# Exploring a minibinder's interface with the C6orf136 homolog

The target is the C6orf136 homolog, an uncharacterized protein from the rhesus macaque, Macaca mulatta. Its binding site is mostly helical, with leucines and aromatic side chains lying alongside polar and charged ones.

Target sequence: MEEHLSVMYERLRQELPKLFLQSHDYSLYSLDVEFINEILNIRTKGRTWYILSLTLCRFLAWNYFSQLRLEVLQLTRHPENWTLQARWRLVGLPVHLLFLRFYKRDKDELYRTYDAYSTFYLNSSGLICRHRLDKLMPSHSPPTPVKKLLVGALVALGLSEPEPNLNLCSKP

The starting minibinder has 83 residues: SLMREMYLAFAIRFYNFLKDFREQIREVLRINQRELREALRRGDSEEYIRTIRREISEARRVIRALIRLIRLYKRKIEEARRQ

A model of the two together, with the target as the first chain:
Amino acid sequence: MEEHLSVMYERLRQELPKLFLQSHDYSLYSLDVEFINEILNIRTKGRTWYILSLTLCRFLAWNYFSQLRLEVLQLTRHPENWTLQARWRLVGLPVHLLFLRFYKRDKDELYRTYDAYSTFYLNSSGLICRHRLDKLMPSHSPPTPVKKLLVGALVALGLSEPEPNLNLCSKP
Amino acid sequence: SLMREMYLAFAIRFYNFLKDFREQIREVLRINQRELREALRRGDSEEYIRTIRREISEARRVIRALIRLIRLYKRKIEEARRQ
């Protein structure tokens, strides 16, 4: 198992900067991977829904922000619970604030930062079987219109079947 | 008007995104279908085969939903251009 953690650590070092910005190597994930997104209160099961969720997040982020970058702040191995943990930061300038850039002397006020904590759980085959995403404080919450559009799109994509793999949950 | 032009630009980008995404999921579906055939030939566990079949079903569901959304946004773009 620790060998699997080391192999996945090196793979994630290369893939995490891409996680929410561009295409990602989904061969790292099991077919039945669970995605627990506590930031958006979304839970999915299956690699198809995981790809769908991340791809929609990327699209919305690149369309809401005029300038967007992702920084991986920390990536650690945790053999005690078979996980890899990543702290990352998304920095963006919302499009609707772009014009205020010329009126504000301190342009840093216009940027939004979104710090998050990803926990990747490995199965016995060394594949990621669960990805838990949590917001790190202090940071901005995702914009409400973006959350509504993302959740609405995921629900629309899941409504054609009696037992969808999309679950919405409340977090106290 | 400026609002219509901004809406059109977003709708066109989303429409093109949906088409690209549909093609990505079609590729995933082909890969899963090939894996199912190979798993059946190898005599892999029923649990593994069931998981592959579930993922094939989900990919088909997502493709059908993407086709509906692509048609919806094509119509929205045409309507906005007429206004």

In the starting model, the binder's first helix lays phenylalanines against target Leu52, Thr55, Leu56 and Phe59. Its second helix runs past target Leu31, Thr48, Trp49 and Leu157.

All structures here, and all gains, losses and ties, are computed rather than measured. Each variant is built on the best design so far, called the working design, and compared with it.

## F17M + L66W

F17M + L66W appears to have no effect on predicted binding. On helix 1, binder Met17 keeps the phenylalanine's contacts with target Thr55 and Phe59 but loses Leu56. On helix 2, the bulkier Trp66 still meets target Leu157 and also reaches Leu52. Gain and loss may offset each other, and neither mutation is kept.

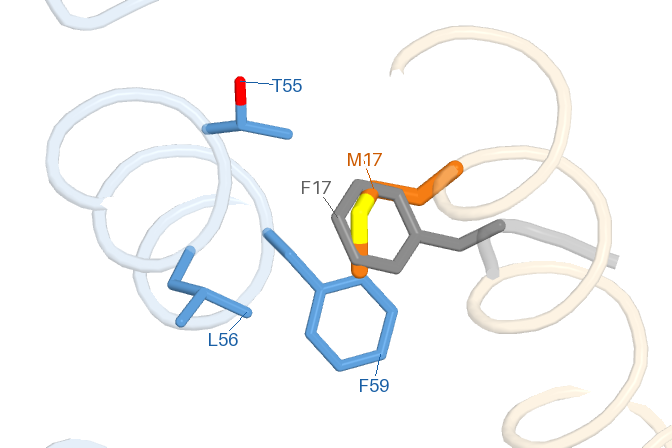
F17M beside target Thr55, Leu56 and Phe59, with the old side chain in gray, the new one in orange and target residues in blue. The close-ups each come from a single predicted structure, whose polar contacts are dashed; a bond that most other predictions lack is treated as absent in the text.

## L66A

The binder next receives L66A, and the predicted outcome is an improvement. Binder Leu66 rests against target Leu157, whereas the small alanine hardly reaches it. No new contact explains the gain, though less bulk may let the helices settle more comfortably. This variant becomes the working design.

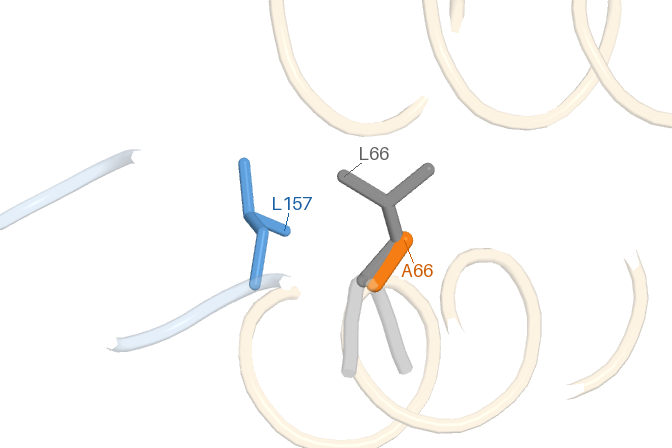
L66A next to target Leu157.

## F14T + R61Q

If F14T + R61Q is tested, it is expected to fall behind the working design. Binder Thr14 still touches target Phe59, but offers less nonpolar surface than phenylalanine. On helix 2, Arg61 has a salt bridge to target Glu161 and a hydrogen bond to the Gly158 backbone, and Gln61 makes neither. Either mutation could be responsible, and both are dropped.

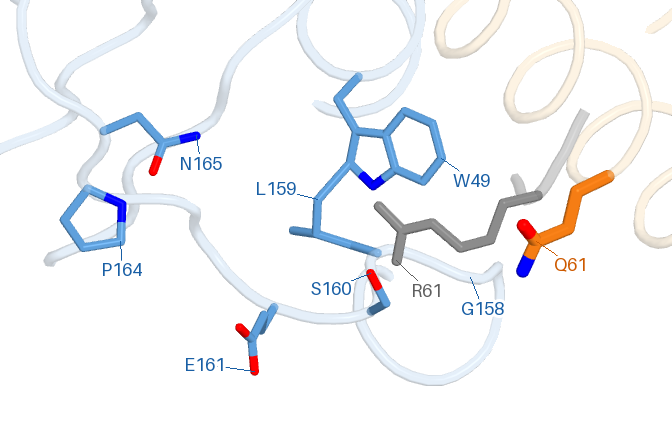
R61Q with nearby target residues, including Gly158, Ser160 and Glu161.

## F14W

F14W appears to leave modelled binding unchanged. Binder Phe14 contacts target Phe59, and the larger tryptophan adds Leu56 and Ala153. There seems to be room for a bigger ring, but filling it brings no clear benefit. Phe14 stays.

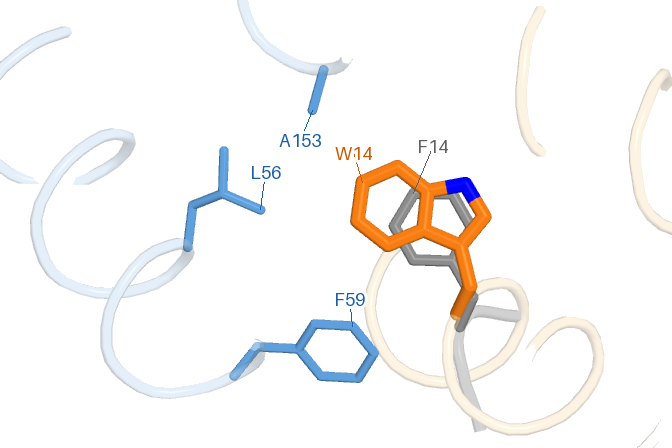
F14W among target Leu56, Phe59 and Ala153.

## N32D

Helix 1 is given N32D, and the computed result is no change in binding. Binder Asn32 hydrogen-bonds to target Arg47, and aspartate turns that link into a salt bridge. Charged groups pay more to shed water, which may cancel the added attraction. Asn32 is retained.

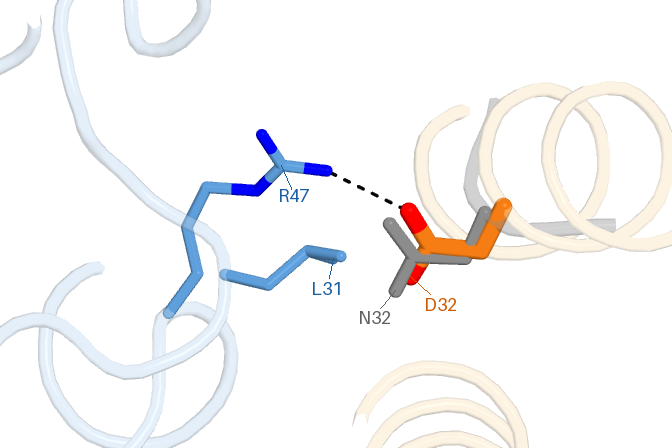
N32D with target Leu31 and Arg47.

## Q24H

A variant carrying Q24H is predicted to finish level with the working design. On helix 1, binder Gln24 only grazes target Ile51 and Thr55. The histidine instead lies against the target's His24 and Tyr26, while binder Ile25 loses touch with target Ile51. This looks like an even trade, and the mutation is left behind.

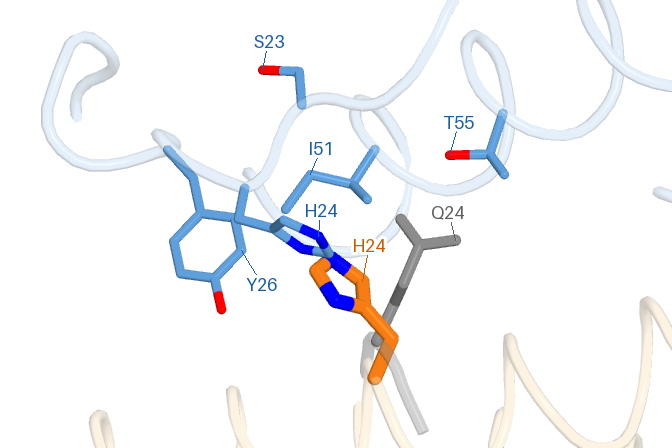
Q24H near target Ser23, His24, Tyr26, Ile51 and Thr55.

## R54V + E58L

R54V + E58L appears to impair predicted binding severely. Both positions lie on helix 2, where residue 54 makes little contact before or after. Binder Glu58 hydrogen-bonds to target Trp49, whereas leucine can only lean on Thr48 and Trp49.

The binder also shifts, losing the bond between its Asn32 and target Arg47. Replacing two charged side chains with greasy ones may disturb how it sits, though their effects cannot be separated. Neither is kept.

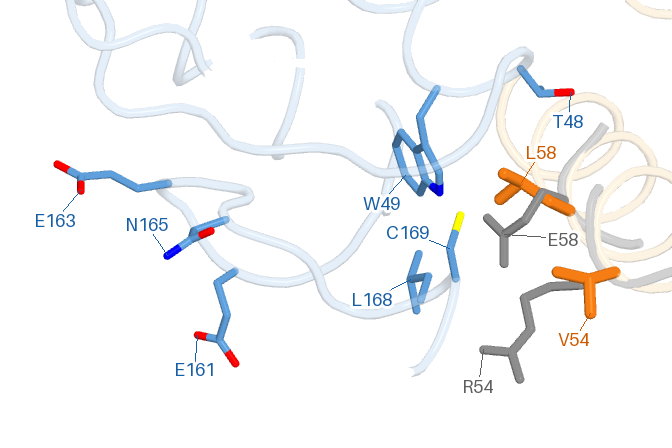
R54V + E58L with target residues including Thr48, Trp49, Asn165 and Cys169.

## E58H

With the single mutation E58H, the predicted outcome is a decline. Binder His58 hydrogen-bonds to target Trp49, as glutamate does, and also presses against it. A hydrogen bond alone is apparently not enough, and the ring's bulk or the missing negative charge may matter. Glu58 stays.

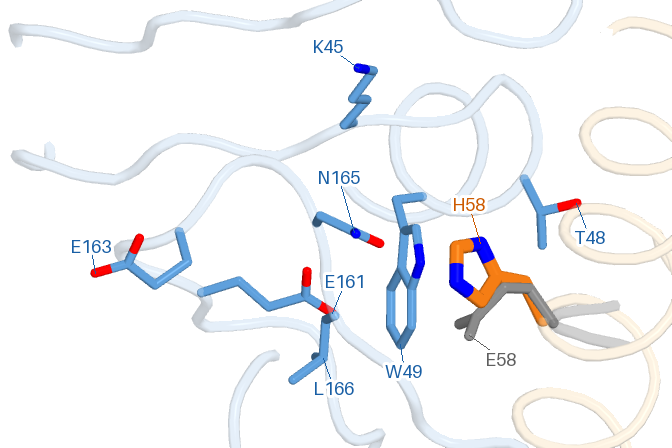
E58H with target residues including Lys45, Thr48 and Trp49.

## F10H + E58Q

F10H + E58Q is expected to trail the working design. On helix 1, binder Phe10 lies against target Phe59, and histidine exchanges that contact for a hydrogen bond to Asn63. Binder Gln58 touches target Thr48 and Trp49 but lacks glutamate's hydrogen bond. Either loss could contribute, and the pair is set aside.

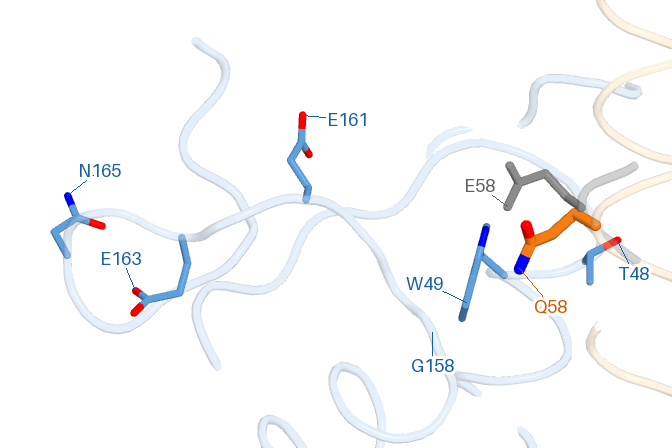
E58Q beside target Thr48, Trp49 and their surroundings.

## I25F + R61L

I25F + R61L appears to weaken modelled binding slightly. On helix 1, binder Phe25 adds target Leu52 to isoleucine's contacts with Thr48 and Ile51. Binder Leu61 gives up arginine's polar links and merely brushes target Trp49. The binder shifts and loses some packing elsewhere, perhaps to accommodate the new ring. The working design is unchanged.

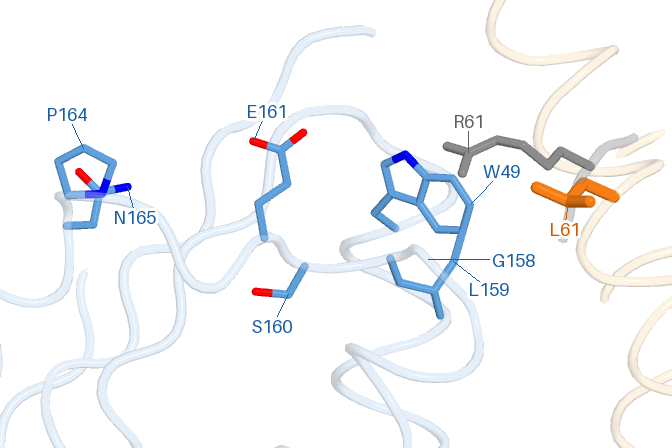
R61L with target residues including Trp49, Gly158 and Glu161.

## Q24E + R61M

The next variant carries Q24E + R61M, and computed binding declines. Binder Glu24, like glutamine, only skims the target, but it brings a charge near the target's nonpolar Ile51. Binder Met61 trades arginine's bonds to target Gly158 and Glu161 for contact with Trp49. A poorly paired charge is one possible cost, but neither mutation is tested alone. Both are discarded.

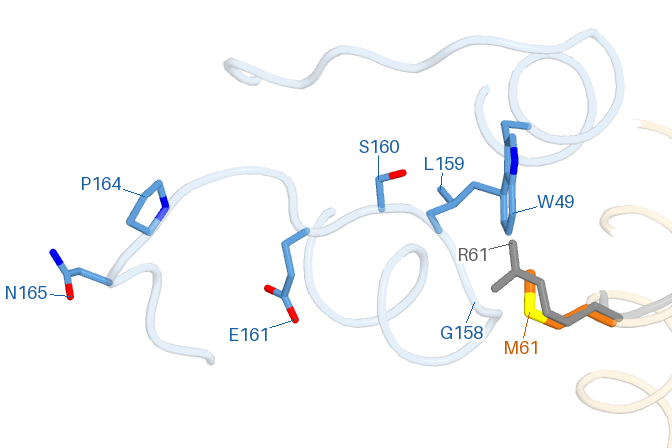
R61M and a target region that includes Trp49, Gly158 and Glu161.

## Q24L + R61N

If Q24L + R61N is tested, it is predicted to come out ahead. Binder Leu24 settles onto target Ile51, a hydrophobic match that glutamine lacks. Asn61 has no lasting contact with the target, while binder Leu69 gains one with target Ala156.

Arginine's salt bridge is thus dispensable in this combination, although the earlier pairs that remove it fare worse. Leucine's packing is a plausible source of the gain, but the credit belongs to the pair. Both join the working design.

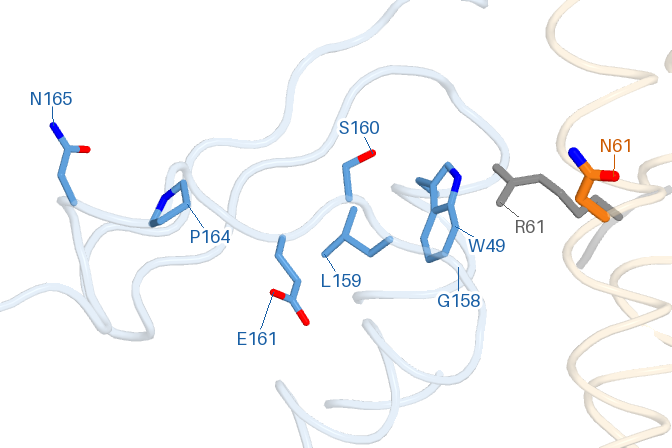
R61N shown with target residues including Trp49, Ser160 and Glu161.

## F21L + V28E

F21L + V28E appears to improve predicted binding. On helix 1, binder Leu21 preserves phenylalanine's contacts with target Leu52 and Thr55 and adds Leu157. Two turns along, Val28 scarcely reaches the target, whereas Glu28 forms a salt bridge with target Arg47 and lies along Ile51. Better fit and complementary charge may both help, and the two mutations are carried forward.

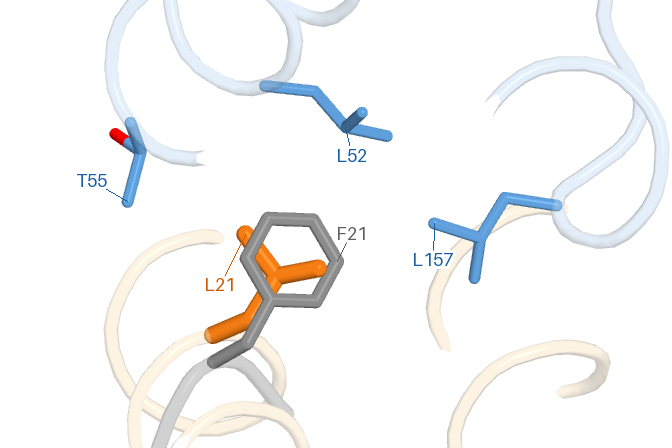
F21L among target Leu52, Thr55 and Leu157.

## L21M + E58N

The binder is given L21M + E58N, with no change in predicted binding. Its Met21 holds on to target Leu52 and Leu157 but loses Thr55. Binder Asn58 touches target Thr48 and gives up the hydrogen bond to Trp49, so that bond seems not to be essential in this setting. Neither mutation is adopted.

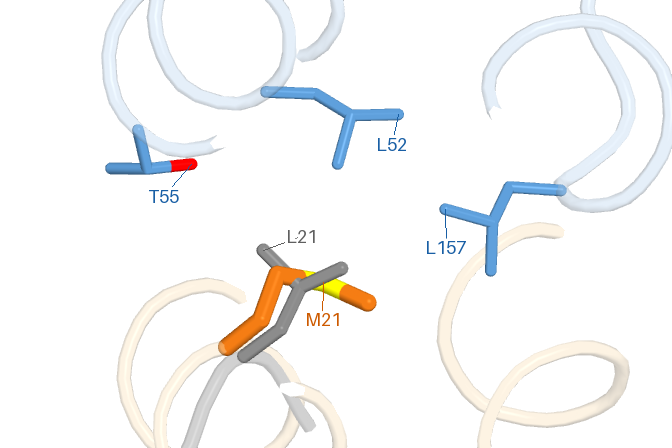
L21M beside target Leu52, Thr55 and Leu157.

## The resulting design

The best design overall carries F21L + Q24L + V28E + R61N + L66A and is predicted to bind far better than the start, with a confidently modelled interface.

Final sequence: SLMREMYLAFAIRFYNFLKDLRELIREELRINQRELREALRRGDSEEYIRTIRREISEARNVIRAAIRLIRLYKRKIEEARRQ

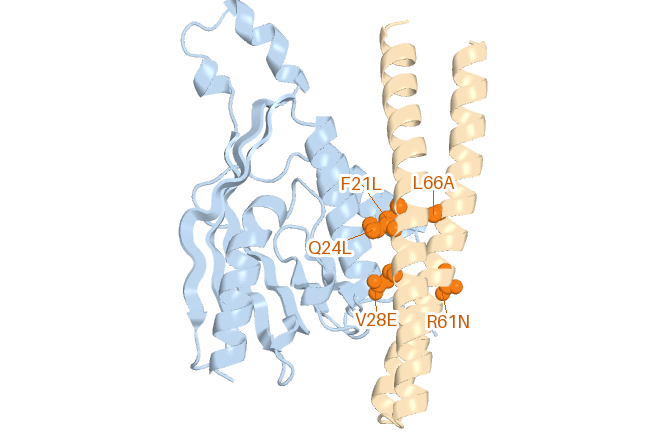
The final complex, with the target in pale blue, the binder in pale orange and side chains that differ from the start as orange spheres.

## What this target wants from a binder

The predictions favor a hydrophobic face on helix 1. Binder Phe10, Phe14 and Phe17 gather around target Phe59, while Leu21, Leu24 and Ile25 cover target Thr48, Ile51, Leu52 and Thr55. Polar side chains flank this face: binder Arg13 bonds to target Asn63, and binder Glu28 and Asn32 engage target Arg47.

On helix 2, binder Thr51 and Ile52 meet target Leu31, Glu55 bonds to target Thr48 and the nearby backbone, and the nonpolar Val62, Ala65 and Leu69 cover target Trp49, Leu52, Ala156 and Leu157. These binder positions are never varied, so their roles rest on the models alone. Alanine is favored over leucine at binder position 66. Glutamate is the best-supported choice at 58, with asparagine tolerated alongside Met21, and position 61 can do without a contact when Asn61 is paired with Leu24.

The predictions argue against histidine at binder position 58 and especially against the hydrophobic pair Val54 and Leu58. They also suggest caution with polar replacements for Phe10 or Phe14, though these appear only in pairs. Bulk added just for extra contacts is not favored either, since no variant that introduces a larger aromatic side chain comes out ahead.